# Refining a minibinder against ribosomal protein uS10

The target is small ribosomal subunit protein uS10 from Katanobacteria.

Target sequence: MAKENNNKKDNNNKLRVKLKSYDVGTIDQSTQRIVDVAIRTGAKISGPVPLPTRVEIFSYQRAANNDKRSFEQFERRTHNRIIDILDPTANTIAELSNLKLPTGVGITIKS

Starting binder sequence: GEEEEELIEEMMEFFEELMREPGIGEEEFRRRVFRFLRRLWRRYGDDDDDEIWYNVPVFWEIYRAMERARRRQ

Modelled complex:
């Protein structure tokens, strides 16, 4: 009798797009592409805004016991951008789903 | 968490106000964004000023792109 499992939660007043990348140029290019999609499809935007850059320092040492080894140090910077798309249209969602971003850019979309 | 969401909301308000002001020169735009981010991020983050400078150019590029898009619609 009742066996419907439609778990559609349709509160589409905004989509929050989070971009993550190790490369500033790439993430900024991707940000502009998302902004362009929203504007072309008639949605409104809030942002984009950068979150604080996360810096990770990795220190490695050689496996030698008696060497006066200096550490090898690497820095990895993770950049984040947040874009809110307000009142997205069906075209907005379709174009975002088909959007191709450069390698190395992570995208998360939450509603 | 909730602190991150407050950070995002404050940034969004600032950016919306900035976007309403036409004719902002690049240097003035960068300085206003830098001062705002520096003030805000010290409350919510632990980054130094050099990290903030990495993020300022994206605001300038997007400001220009949005001005261009609004005129061309």
């Amino acid at each position: 009798m009742a066996k419907e499992n439609n778990n559609k939660k349709d509160n589409n007043n905004k989509l929050r797009v989070k971009l993550k990348s190790y490369d500033v140029g790439t993430i900024d290019q991707s940000t502009q592409r998302i902004v362009d999609v929203a504007i072309r499809t008639g949605a409104k935007i809030s942002g984009p805004v950068p979150l604080p850059t996360r810096v990770e320092i990795f220190s490695y040492q050689r496996a030698a016991n008696n060497d006066k080894r200096s550490f090898e140090q690497f820095e990895r910077r993770t950049h984040n951008r947040i874009i809110d798309i307000l009142d997205p249209t069906a075209n907005t969602i379709a174009e975002l789903s088909n959007l191709k971003l450069p390698t190395g850019v992570g995208i998360t979309i939450k509603s | 968490g909730e602190e991150e969401e407050e950070l995002i909301e404050e940034m969004m308000e600032f950016f919306e106000e900035l976007m309403r002001e036409p004719g902002i020169g690049e240097e003035e735009f960068r300085r206003r964004v830098f001062r705002f981010l520096r003030r805000l991020w010290r409350r919510y983050g632990d980054d130094d000023d050099d990290e903030i400078w990495y993020n300022v150019p994206v605001f300038w590029e997007i400001y220009r792109a949005m001005e261009r898009a609004r005129r061309r619609q």

Every structure and outcome here is a computed prediction of the interface, with nothing measured in a lab.

## Step 1

The binder takes Met12→Thr in helix 1 and Tyr54→Asp in helix 3. Met12 lies against target Ser46, Val49, Ile82 and Asp84, and Tyr54 against target Arg77. The pair is predicted to be affinity-neutral, so the starting sequence remains the working design. Thr12 only grazes target Ser46 and Val49, and Asp54 finds no steady partner. The contacts do not explain why these losses cost so little.

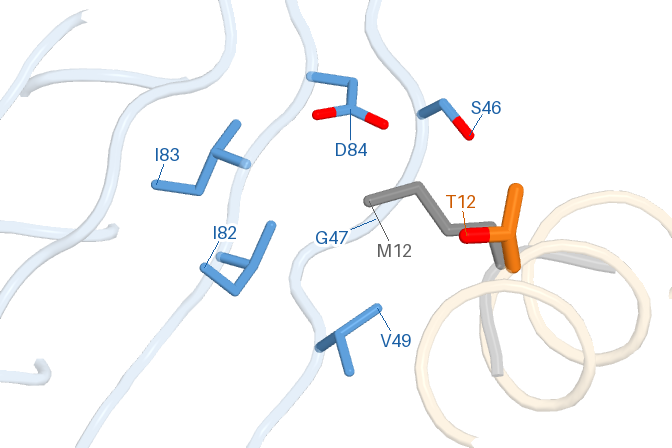
Met12→Thr near target Ser46, Val49, Ile82 and Asp84, with the old side chain gray, the new one orange and target residues blue. Dashes in these pictures mark polar contacts in a single prediction; some don't hold up in repeat predictions, and the text doesn't count them.

## Step 2

Phe15→Arg in helix 1 joins Val58→Pro, Phe59→Tyr and Met66→Asp in helix 3. Phe15 has no steady contact, while the others meet target Asp28, Pro50 and Ile45, respectively. The variant shows poorer predicted binding and is dropped. It cannot be placed reliably on the target. Proline may disrupt the helix, and aspartate may suit a greasy neighbor badly, but neither effect is isolated.

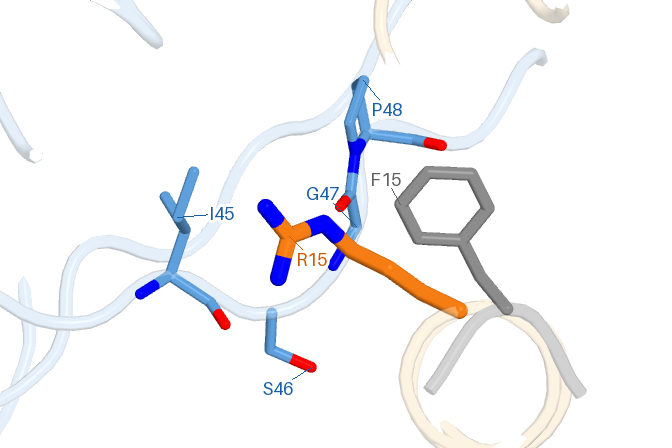
Phe15→Arg, overlaid on the earlier pose, near target Ile45, Ser46, Gly47 and Pro48.

## Step 3

Helix 1 receives Met11→Leu and Glu16→Asn. Met11 touches target Val49 and Pro50, and Glu16 just brushes target Ser46. Think of the pair as a predicted upgrade to binding; it becomes the working design. Leu11 keeps the Val49 contact, while Asn16 settles against Ser46 and hydrogen-bonds to it. A short, neutral amide plausibly suits that serine, though either substitution could be responsible.

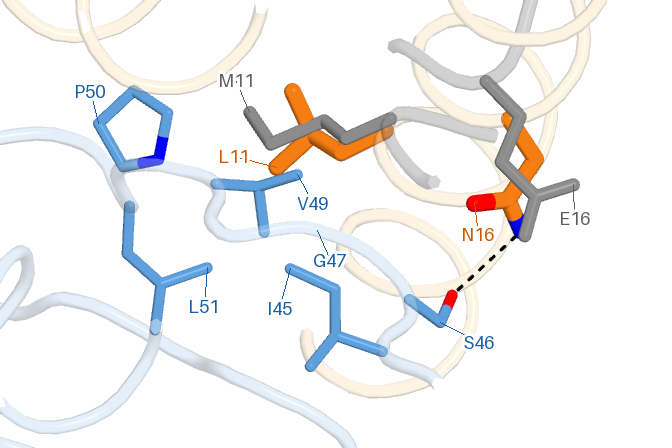
Met11→Leu and Glu16→Asn beside target Ser46, Gly47, Val49 and Pro50.

## Step 4

This step combines Glu5→Arg, Glu51→Lys, Tyr54→His and Ala65→Arg. Glu5 forms a salt bridge with target Arg16, and Glu51 hydrogen-bonds to target Thr53 and His79. Tyr54 skims target Val24 and Asp28, as Ala65 does target Asp36 and Ile39. Predicted binding is judged equivalent, and the working design stays. Arg5 loses the bridge, Lys51 brings positive charge near target Arg77, and His54 remains marginal. A new salt bridge from Arg65 to Asp36 may offset the costs.

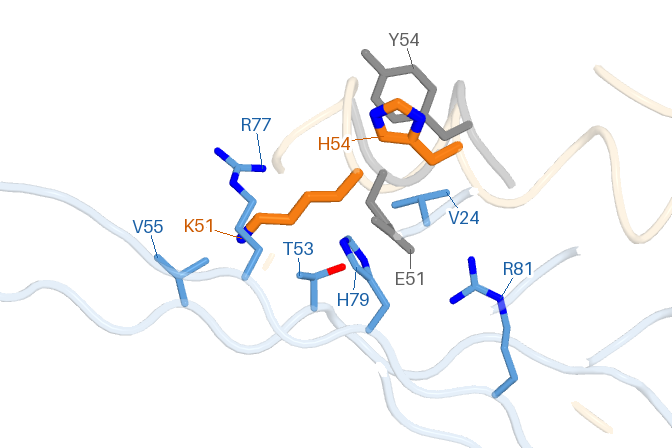
Glu51→Lys and Tyr54→His near target Val24, Thr53, Arg77 and His79.

## Step 5

The substitutions are Asn16→Thr and Ile62→Met. Asn16 hydrogen-bonds to target Ser46, and Ile62, in helix 3, rests on target Val35 and Pro48. The predicted outcome is a wash, and neither is kept. Thr16 preserves the hydrogen bond, and Met62 holds Pro48 but not Val35. Another small polar residue apparently serves at binder position 16.

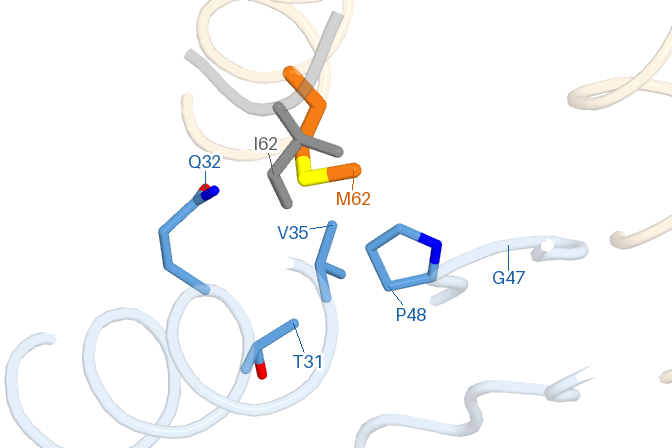
Ile62→Met among target Gln32, Val35 and Pro48.

## Step 6

Glu4→Gln, Leu11→Glu, Met12→Pro and Phe59→Met arrive together. Glu4 pairs with target Lys18, Leu11 touches target Val49, Met12 spans the target patch around Ser46 and Ile82, and Phe59 covers target Pro48 through Pro50. The set is predicted to reduce affinity and is discarded. Gln4 loses the salt bridge, Glu11 has no steady partner, Pro12 no longer reaches Ile82, and Met59 retains only Pro50. Thinner hydrophobic coverage and a proline within helix 1 are both plausible causes.

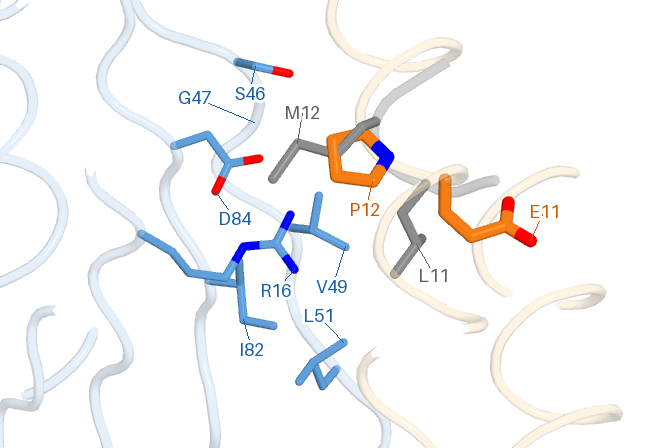
Met12→Pro and Leu11→Glu near target Ser46, Val49, Leu51 and Ile82.

## Step 7

Leu7→Phe and Ala69→Ile enlarge residues that touch target Pro52 and Ile39, respectively. The variant shows essentially unchanged predicted binding and is not adopted. The pose shifts: Phe7 adds target Leu51, and Ile69 moves to target Gln32 and Val35. Binder Trp41 loses Leu51, so the extra bulk seems mainly to redistribute contacts.

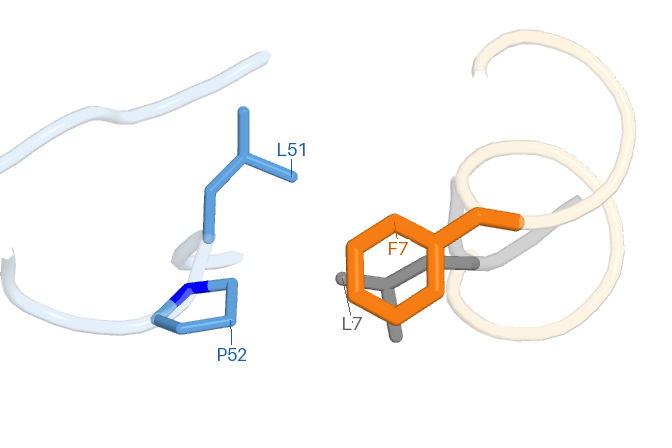
Leu7→Phe beside target Leu51 and Pro52.

## Step 8

Glu4→Lys and Val58→Asp both alter charge. Glu4 pairs with target Lys18 and touches target Leu51, while Val58 rests on target Asp28. Think of this as a neutral move for predicted binding, leaving the working design in place. Lys4 disengages, but in a shifted pose Asp58 meets target Pro50 and forms a salt bridge with target Arg81. One charge pair may simply replace another.

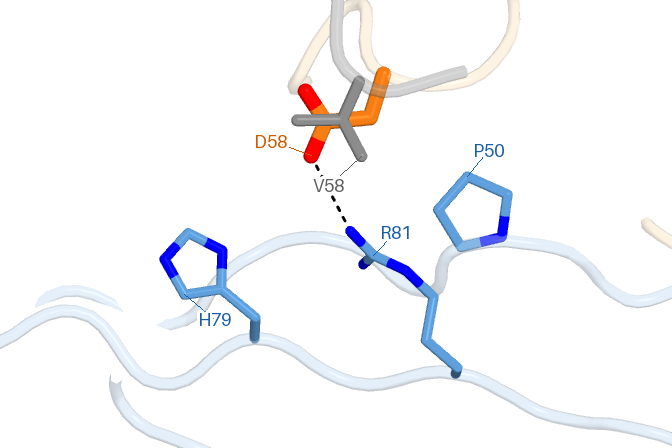
Val58→Asp near target Pro50, His79 and Arg81, with the old binder overlaid on the new pose.

## Step 9

Leu11→Met restores the starting residue, alongside Ile62→Arg. Leu11 contacts target Val49, and Ile62 contacts target Val35 and Pro48. Predicted binding is judged about equal, so neither carries forward. Met11 regains target Pro50, while Arg62 keeps Pro48 and hydrogen-bonds to the backbone of target Gly47. Arginine's long hydrocarbon stem may stand in for part of isoleucine's surface.

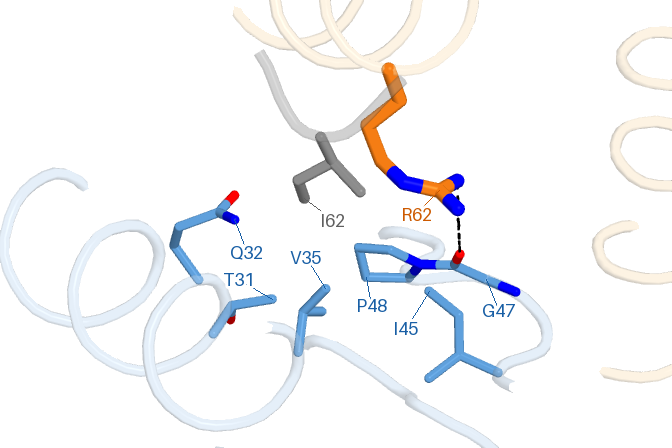
Ile62→Arg near target Val35, Gly47 and Pro48.

## Step 10

Val58→Phe is made alone, at a helix 3 position that touches target Asp28. The predicted outcome is a gain, and Phe58 enters the working design. The ring keeps Asp28 and extends to target Thr31 and Pro48. This time the credit belongs to one substitution, which probably fills space between the target's helix and loop that valine leaves open.

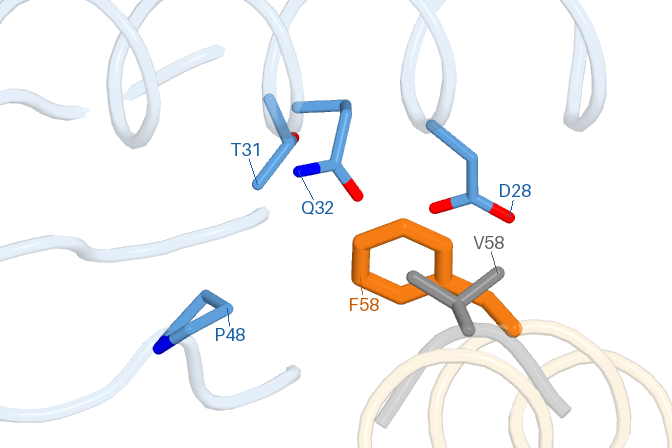
Val58→Phe among target Asp28, Thr31, Gln32 and Pro48.

## Step 11

Met12→His is also made alone. Met12 lies across target Ser46, Gly47, Val49, Ile82 and Asp84. The substitution is predicted to lower affinity, so methionine stays. His12 hydrogen-bonds to Ser46 and Asp84 but loses Gly47 and Ile82. New hydrogen bonds need not pay for burying a polar group. Since the smaller threonine is tolerated in step 1, the trouble may be the rigid polar ring more than the lost contacts.

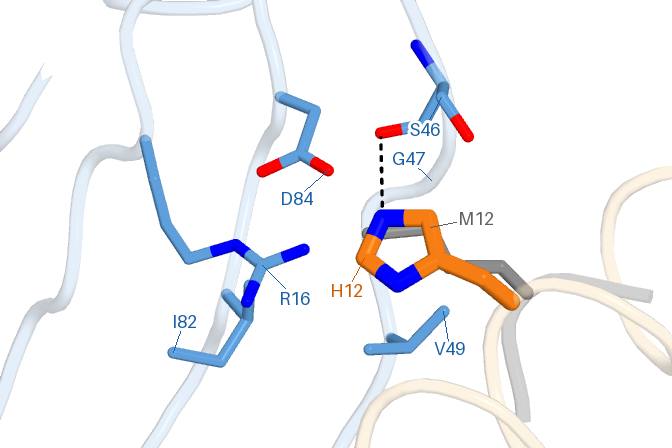
Met12→His near target Ser46, Val49, Ile82 and Asp84.

## Step 12

Helix 3 takes Phe59→Gly and Ala65→Lys. Phe59 covers target Pro48, Val49 and Pro50, while Ala65 has no steady partner. The variant shows better predicted binding and becomes the working design. Gly59 makes no steady contact, but the pose shifts, binder Phe58 reaches Val49, and Lys65 forms a salt bridge with target Asp36. Removing one ring may let its neighbor settle, though the new charge pair could equally explain the gain.

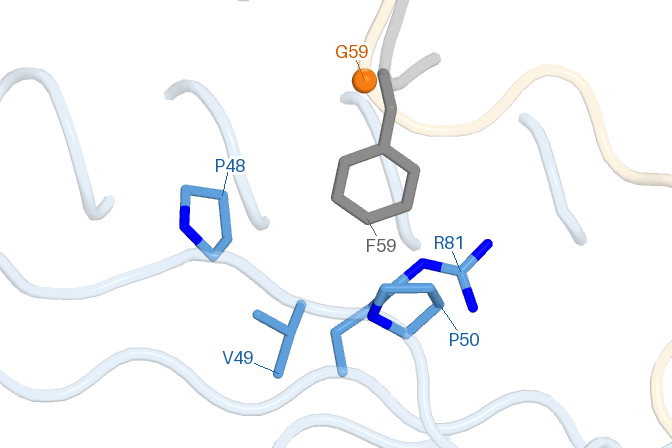
Phe59→Gly near target Pro48, Val49, Pro50 and Arg81.

## Step 13

Glu51→Asp and Met66→Leu alter opposite ends of helix 3. Glu51 leans on target Arg54, and Met66 only grazes target Ile45. Think of the pair as neutral for predicted binding; the working design is unchanged. Asp51 touches target Thr53 and pairs with target Arg77, while Leu66 nestles against target Ile39 and Ile45. These gains may be cancelled as binder Trp53 and Tyr54 lose target Pro52 and Val55, respectively.

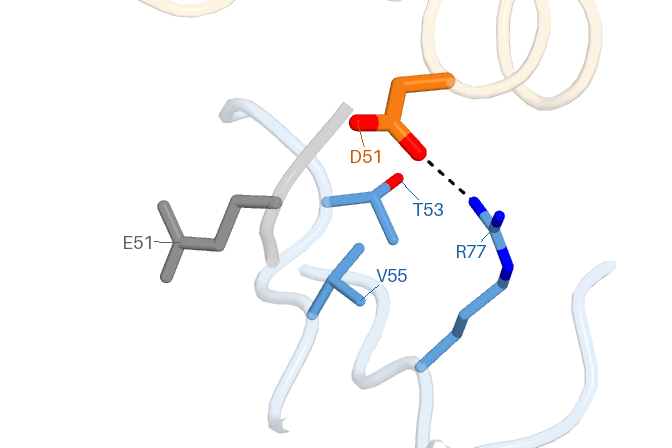
Glu51→Asp near target Thr53, Val55 and Arg77, with the old binder overlaid on the new pose.

## Step 14

Next come Asn16→Tyr and Lys65→Arg. Asn16 hydrogen-bonds to target Ser46 and the backbone of target Gly47, and Lys65 pairs with target Asp36. Predicted binding is judged worse, and both are set aside. Arg65 keeps the salt bridge and adds target Gln32, whereas Tyr16 has no steady contact. The lost hydrogen bonds are the likelier cause, as tyrosine seems too long for a site that accepts asparagine or threonine.

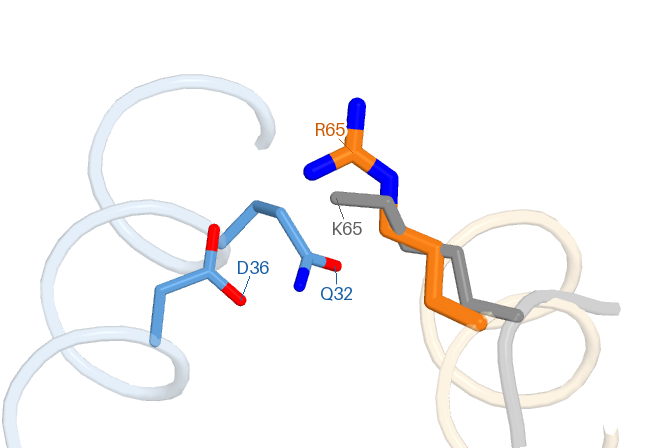
Lys65→Arg beside target Gln32 and Asp36.

## Step 15

Val33→Ala and Trp41→Tyr in helix 2 accompany Asp46→Tyr in the following loop and Tyr54→Arg in helix 3. Only Tyr54 currently has steady contacts, touching target Thr53 and Val55 and hydrogen-bonding to target Arg77. The predicted outcome is a gain, and all four join the working design. In a shifted pose, Tyr41 hydrogen-bonds to the backbone of target Pro50, and both new tyrosines rest on target Pro52. Ala33 stays off the interface, while Arg54 sits near the like-charged Arg77. Aromatic rings stack well on proline, which may outweigh that repulsion, but no substitution is isolated.

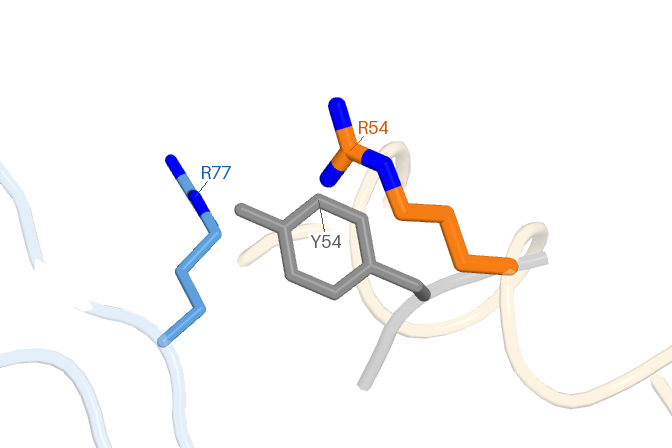
Tyr54→Arg near target Arg77, with the old binder overlaid on the new pose.

## Step 16

Helix 1 takes Leu7→Met and Leu11→Phe, where the leucines touch target Pro52 and Val49, respectively. The pair is predicted to weaken affinity and is dropped. Both new residues keep those partners, but binder Phe15 loses target Val49 and Pro50, and binder Asn16 fits less closely against target Ser46. The ring at position 11 may crowd its neighbors, although Met7 could contribute.

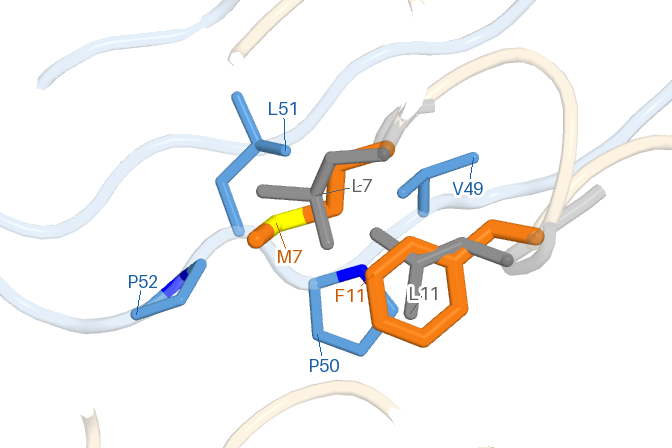
Leu11→Phe and Leu7→Met along target Val49, Pro50, Leu51 and Pro52.

## Step 17

This step combines Ile8→Phe, Met12→His, Lys65→Asn and Met66→Phe. Ile8 touches target Leu51 and Ile82, Met12 covers its patch around target Val49, Lys65 pairs with target Asp36, and Met66 skims target Ile39 and Ile45. The variant shows far poorer predicted binding and is discarded. Phe8 spreads to target Arg16, Val49 and Asp84, and Phe66 meets Ile39, but His12 retains only target Ser46 and Asn65 loses the salt bridge. That loss plausibly compounds the histidine penalty seen in step 11.

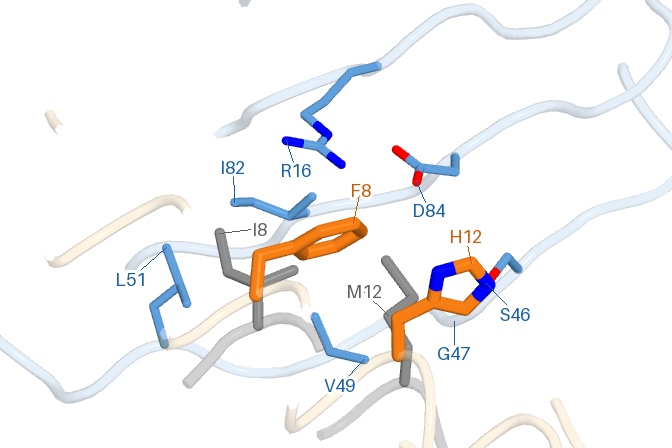
Met12→His and Ile8→Phe near target Arg16, Ser46, Val49, Ile82 and Asp84.

## Step 18

Glu51→Asp and Met66→Leu return on the updated working design. Glu51 now hydrogen-bonds to target Thr53 and pairs with target Arg77, while Met66 only brushes target Ile39 and Ile45. Think of the pair here as a predicted upgrade, and both are kept. Asp51 preserves glutamate's interactions, and Leu66 sits firmly against both isoleucines. That hydrophobic fit may explain the gain, but it also appears in step 13, so a substitution's value seems to depend on the surrounding design.

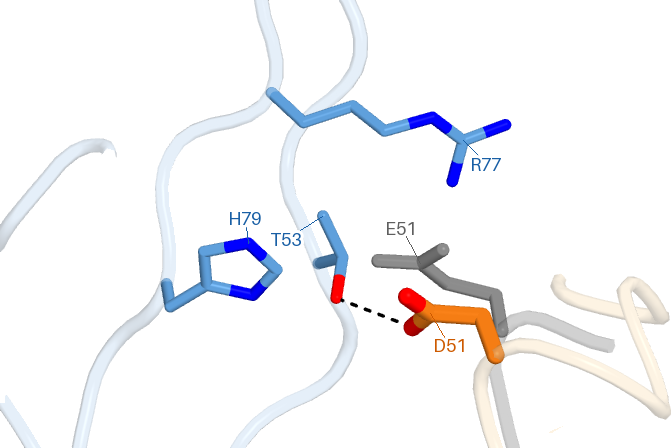
Glu51→Asp beside target Thr53, Arg77 and His79.

## What this target wants from a binder

The best design carries the substitutions from steps 3, 10, 12, 15 and 18. It is predicted to bind far better than the start, with a confidently modelled interface.

Final binder sequence: GEEEEELIEELMEFFNELMREPGIGEEEFRRRAFRFLRRLYRRYGYDDDDDIWRNVPFGWEIYRKLERARRRQ

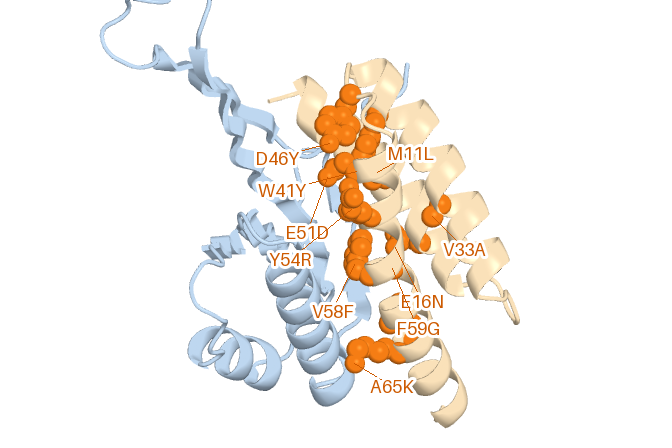
The whole final complex, with the target pale blue, the binder pale orange and side chains that differ from the start as orange spheres.

The predictions favor hydrophobic coverage of the target stretch from Pro48 to Pro52 and nearby Ile82. The binder supplies aliphatic side chains at positions 7, 8, 11 and 12, with Phe15, Leu37, Tyr41 and Tyr46 alongside. An aromatic ring at binder position 58 has the clearest individual support, and tiny Gly59 may give it room. Further along helix 3, binder Ile62 and Leu66 cover target Val35, Ile39 and Ile45.

Around this core, the predictions favor matched polar partners. A small hydrogen-bonding residue at binder position 16 suits target Ser46, and binder Lys65 complements target Asp36. Acids at binder positions 4, 5 and 51 face target Lys18, Arg16 and Arg77, respectively, although variants reversing those charges hold level when other substitutions accompany them.

The clearest thing to avoid is histidine at binder position 12. Helical prolines, glutamate or phenylalanine at binder position 11, and tyrosine at binder position 16 also accompany weaker predicted binding, though always in combination with other changes.